# Minibinder variants against rice Expansin-A17

Target, the expansin-like EG45 domain of Expansin-A17 from Oryza sativa subsp. japonica: GGACGYVSNDIVSLYSTKTAALSTPLFADGNGCGQCYELRCVKSPWCNPGSPSVVITGTNLCPPNWYLPNDDGGWCNPPRHHFDMAPPSFLKLAQRVAGIVPVQYRRVPCQRTGG

Starting minibinder, 86 residues: DDDDVEGADQRPGLSEPVRKLIRRARAQLRDLRDAPASDLRLVLEQFEEMIAQMSERFGAPMPDEIREKFRRRLERMAARAEAAEQ

The site consists mostly of target loops: Trp66, Tyr67, Leu68, Pro69 and Asn70, together with Pro78 and Pro79. A target helix adds Thr24 and Pro25. The binder meets this aromatic, proline-rich surface with helices 1 and 2.

All structures here are modelled, so every effect on binding is a prediction rather than a measurement. Each variant makes substitutions in the template, the best binder so far, and is compared with it.

## 1. Gln53Glu

Gln53Glu weakens the modelled interaction and is dropped. On binder helix 2, Gln53 lies against target Trp66 and hydrogen-bonds to its backbone. Glutamate adds a charge and lacks the amide's hydrogen-bond donor, which may explain why the variant has no reliable placement.

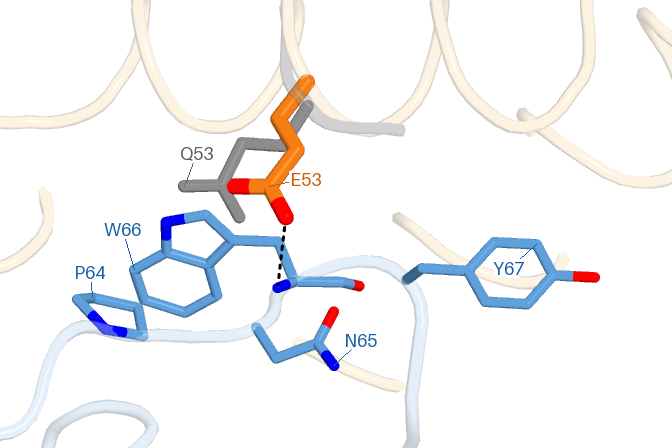
Gln53Glu near target Trp66 and Tyr67, with the old side chain gray, the new one orange and target residues blue. Dashes in these pictures mark polar contacts in a single prediction; only those that persist from model to model count as bonds in the text.

## 2. Met50Leu + Gln53Leu

With Met50Leu + Gln53Leu, the modelled interaction gets weaker, and the template stays. Both original helix 2 residues rest against target Trp66. Leucine is less flexible than methionine and cannot replace glutamine's hydrogen bond. Either could matter, but the variant's docking is too uncertain to tell.

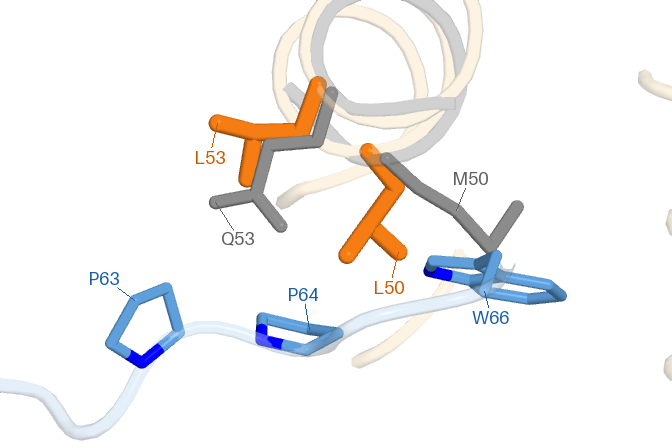
Gln53Leu and Met50Leu near target Pro63, Pro64 and Trp66, with the old binder overlaid on the new pose.

## 3. Arg24Phe + Glu45Arg

Arg24Phe + Glu45Arg makes the modelled interaction much stronger and becomes the template. On binder helix 1, Arg24 hydrogen-bonds to the backbone of target Trp66, Tyr67 and Leu68, whereas phenylalanine sits against target Pro69. Aromatic rings often pair well with proline. Binder Gln28 also shifts from target Trp66 toward Leu68 and Pro69.

On binder helix 2, Glu45 has no steady partner, but arginine forms a salt bridge with target Asp29. This variant alone cannot divide the credit.

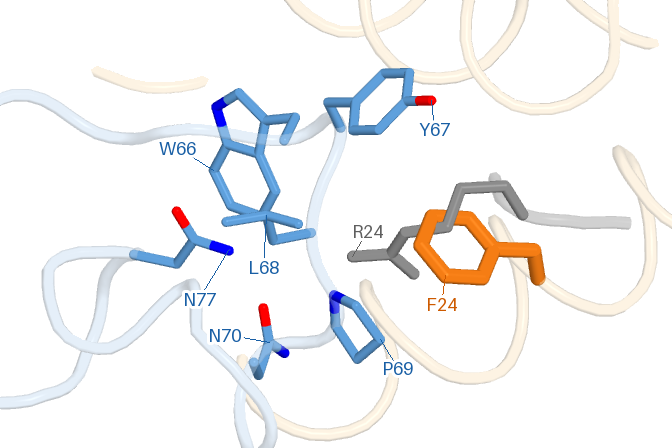
Arg24Phe beside the target loop from Trp66 to Asn70.

## 4. Asp39Val + Met50Trp + Met54Ile

The modelled interaction is essentially unchanged by Asp39Val + Met50Trp + Met54Ile, so none is kept. All three lie on binder helix 2. Valine retains target Pro25 and adds Pro79, while tryptophan and isoleucine still meet target Trp66. Binder Phe24 gains packing, but binder Gln28 trades hydrogen bonding at target Asn70 for Trp66, so gains and losses may cancel.

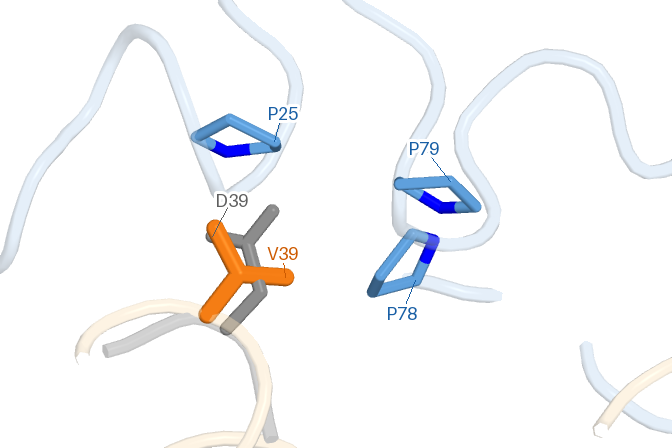
Asp39Val near target Pro25, Pro78 and Pro79.

## 5. Asp34Thr

Asp34Thr leaves the modelled interaction about the same and is not carried forward. Position 34 sits in a binder loop where neither side chain steadily touches the target, which probably explains the indifference.

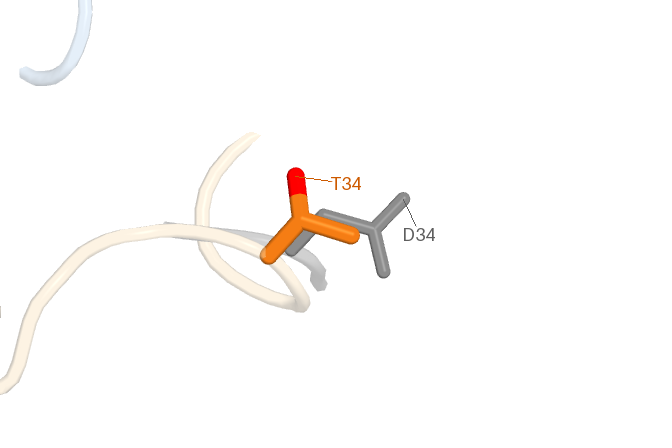
Asp34Thr, with no target residue close enough to draw.

## 6. Asp39Ser

After Asp39Ser, the modelled interaction holds level, and the template stands. Aspartate rests against target Pro25, which the smaller serine only grazes. Binder Leu29 picks up target Trp66, and binder Leu42 picks up target Asp29, without net benefit. Simply removing the charge at position 39 appears insufficient.

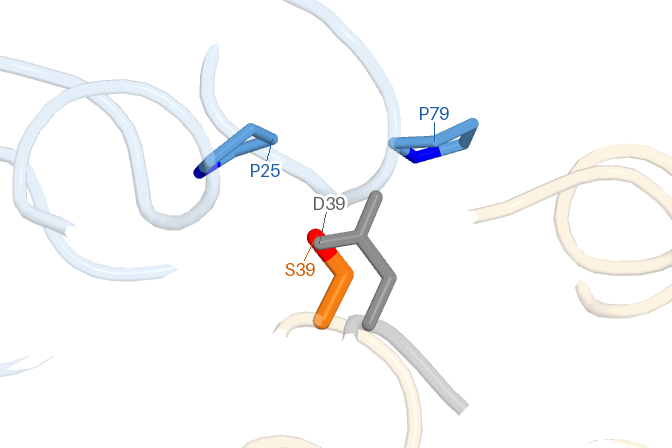
Asp39Ser near target Pro25 and Pro79.

## 7. Asp31Glu + Gln53Glu + Arg57Lys

Asp31Glu + Gln53Glu + Arg57Lys greatly weakens the modelled interaction and is discarded. In the template, Asp31 on helix 1 hydrogen-bonds to target Asn70. Binder Arg57, on helix 2, bonds to the backbone of target Tyr67 and lies along Tyr67 and Pro69. The variant cannot be placed reliably. Gln53Glu is already unfavorable alone in variant 1, and the altered reach of the other two may add to the cost.

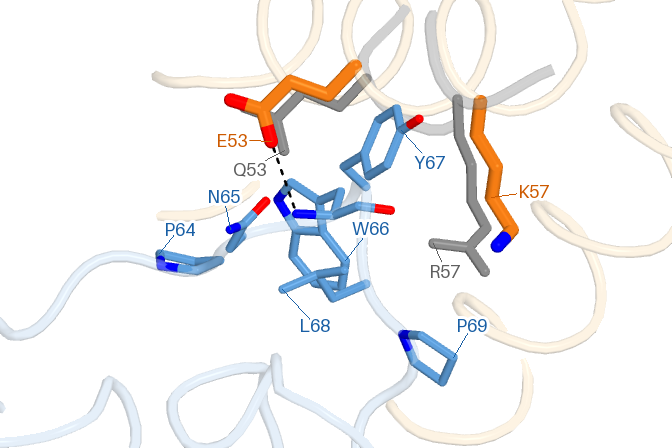
Gln53Glu and Arg57Lys beside target Trp66, Tyr67 and Pro69.

## 8. Asp39Ile

The modelled interaction gets stronger with Asp39Ile, which enters the template. Both side chains contact target Pro25, so no new partner explains the gain. A sizeable nonpolar group plausibly suits the proline ring better than aspartate or serine does. The similar valine brings no gain in variant 4, though its companions there obscure its effect.

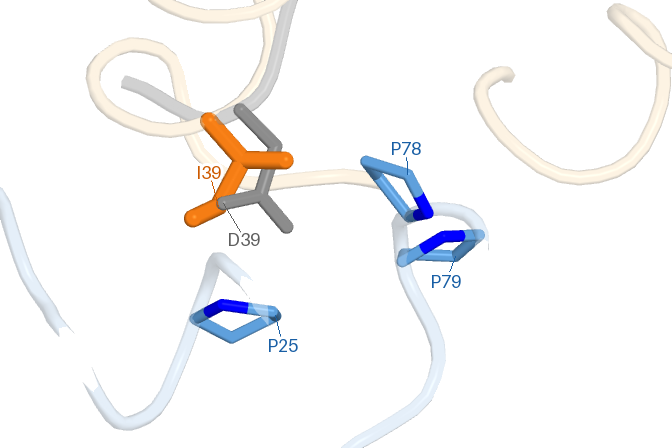
Asp39Ile near target Pro25, Pro78 and Pro79.

## 9. Phe24Arg

Phe24Arg makes the modelled interaction much weaker, so phenylalanine stays. Arginine regains its hydrogen bonds to the backbone of target Trp66, Tyr67 and Leu68, but binder positions 24 and 28 both lose target Pro69. This reversal isolates position 24 and suggests that covering the proline, with Gln28 suitably placed, outweighs those bonds. Arginine may also pay heavily for shedding water.

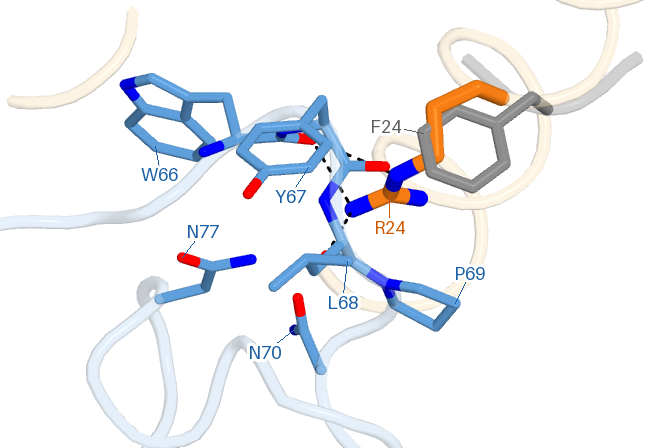
Phe24Arg beside the target loop from Trp66 to Asn70.

## 10. Ile39Thr + Leu42Ile + Glu65Asp

Together, Ile39Thr + Leu42Ile + Glu65Asp strengthen the modelled interaction, and all three join the template. On binder helix 2, Ile42 settles against target Thr24 and Asp29, which leucine only skims. Binder Thr39 loosens the contact with target Pro25 and brushes Pro78, while position 65, on binder helix 3, has no steady target contact either way. A closer fit at position 42 is a plausible cause, but no variant isolates it.

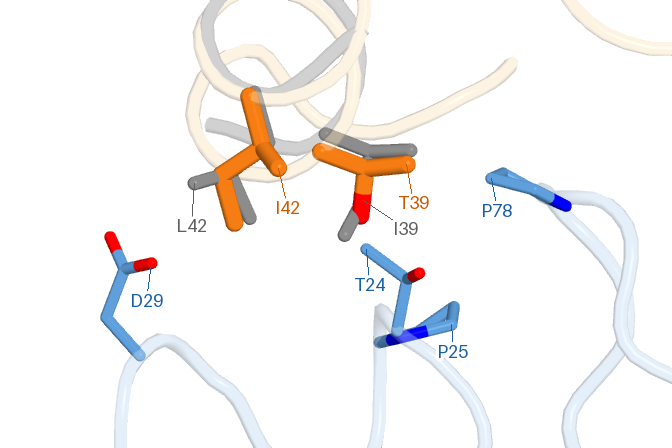
Leu42Ile and Ile39Thr near target Thr24, Pro25, Asp29 and Pro78.

## 11. Asp31Glu

Asp31Glu yields a slightly weaker modelled interaction, and the template keeps aspartate. Aspartate hydrogen-bonds to target Asn70 and leans on Pro79, while glutamate makes only glancing contact with them. Binder Gln28 also moves from target Leu68 and Pro69 toward Trp66 and Pro78. The longer side chain seems to fit less well despite its identical charge.

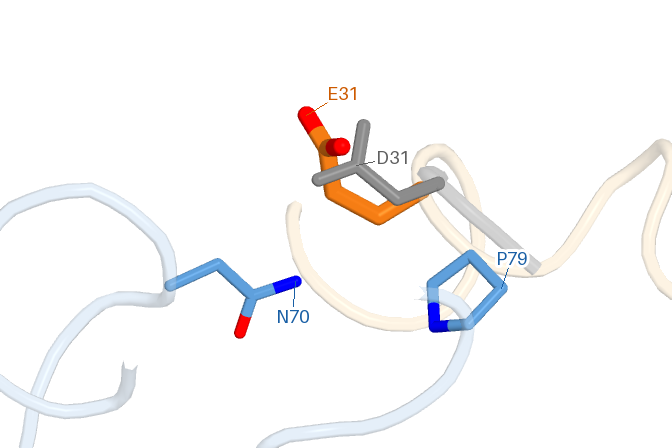
Asp31Glu near target Asn70 and Pro79.

## 12. Met50Phe + Gln53Phe + Arg57Trp

With Met50Phe + Gln53Phe + Arg57Trp, the modelled interaction gets far weaker, leaving the template in place. The original residues cover target Trp66, Tyr67 and Pro69, and binder Gln53 and Arg57 also bond to that loop's backbone. Rigid rings may crowd the loop and sacrifice those bonds, although no dependable arrangement emerges to confirm this.

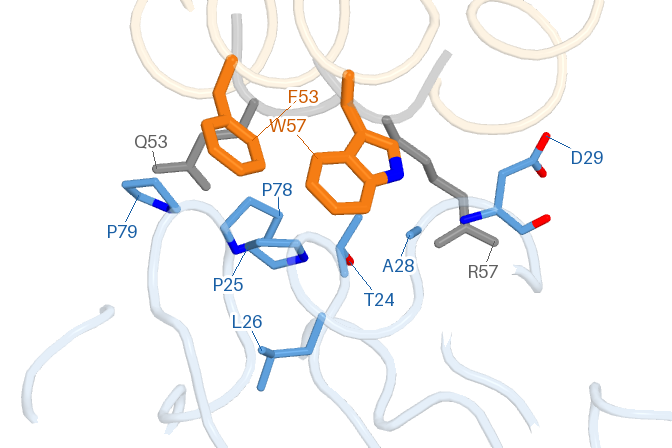
Arg57Trp and Gln53Phe near target Thr24, Pro25, Asp29 and Pro78, with the old binder overlaid on the new pose.

## 13. Leu32Arg + Met50Tyr

Leu32Arg + Met50Tyr sharply weakens the modelled interaction, and neither is retained. On binder helix 1, Leu32 nestles against target Pro78 and Pro79, while binder Met50 meets target Trp66. The new contacts are uncertain. A charge against the prolines is a reasonable suspect, since variant 4 accommodates an aromatic at position 50, but tyrosine may contribute.

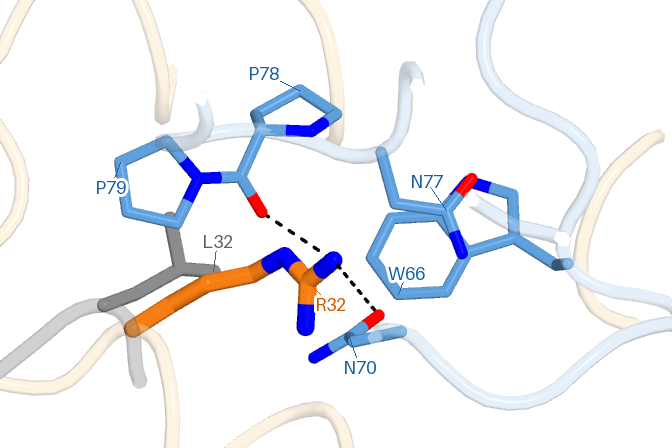
Leu32Arg near target Asn70, Pro78 and Pro79.

## 14. Val43Trp + Arg57Ile

Val43Trp + Arg57Ile gives a far weaker modelled interaction and is set aside. On binder helix 2, Val43 fits against target Pro78, where tryptophan may be too bulky. Isoleucine lacks arginine's reach and cannot replace its bond to the backbone of target Tyr67. With no trustworthy placement, both explanations remain tentative.

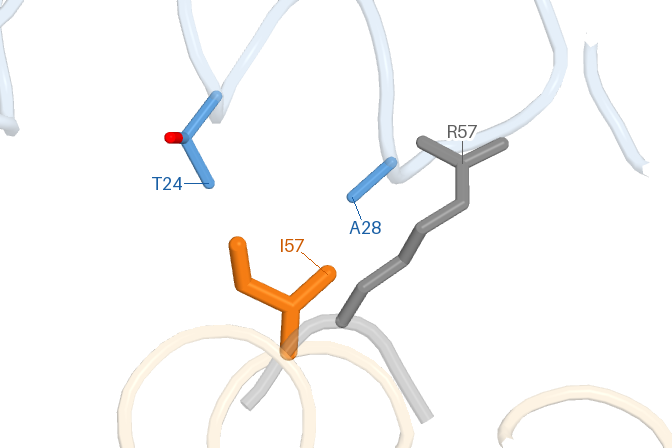
Arg57Ile near target Thr24 and Ala28, with the old binder overlaid on the new pose.

## The best design

Variant 10 ranks highest, with a modelled interaction far stronger than the starting binder's and a confidently predicted interface. Relative to the start, it carries Arg24Phe + Asp39Thr + Leu42Ile + Glu45Arg + Glu65Asp.

Final sequence: DDDDVEGADQRPGLSEPVRKLIRFARAQLRDLRDAPASTLRIVLRQFEEMIAQMSERFGAPMPDDIREKFRRRLERMAARAEAAEQ

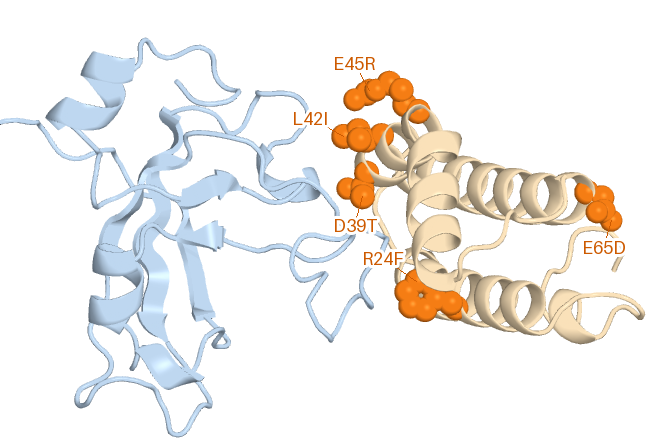
The final complex, with the target pale blue, the binder pale orange and side chains that differ from the start as orange spheres.

## What this target wants

On binder helix 1, the predictions favor Phe24 against target Pro69, the clearest single preference. Polar binder residues Gln28 and Asp31 hydrogen-bond to target Asn70, and nonpolar binder Leu32 covers target Pro78 and Pro79.

On binder helix 2, they favor hydrophobic side chains at 50 and 54 around target Trp66, with binder Gln53 and Arg57 bonding to the loop backbone. Compact binder residues Ile42 and Val43 supply packing, and binder Arg45 pairs with target Asp29, though none of these three is tested alone. At position 39, isoleucine outperforms aspartate, and threonine works in combination.

The predictions argue against arginine at binder position 24, glutamate at 53 and, mildly, glutamate at 31. They also disfavor combinations that replace the hydrogen-bond donors at 53 or 57, put a charge at 32, or put a large ring at 43.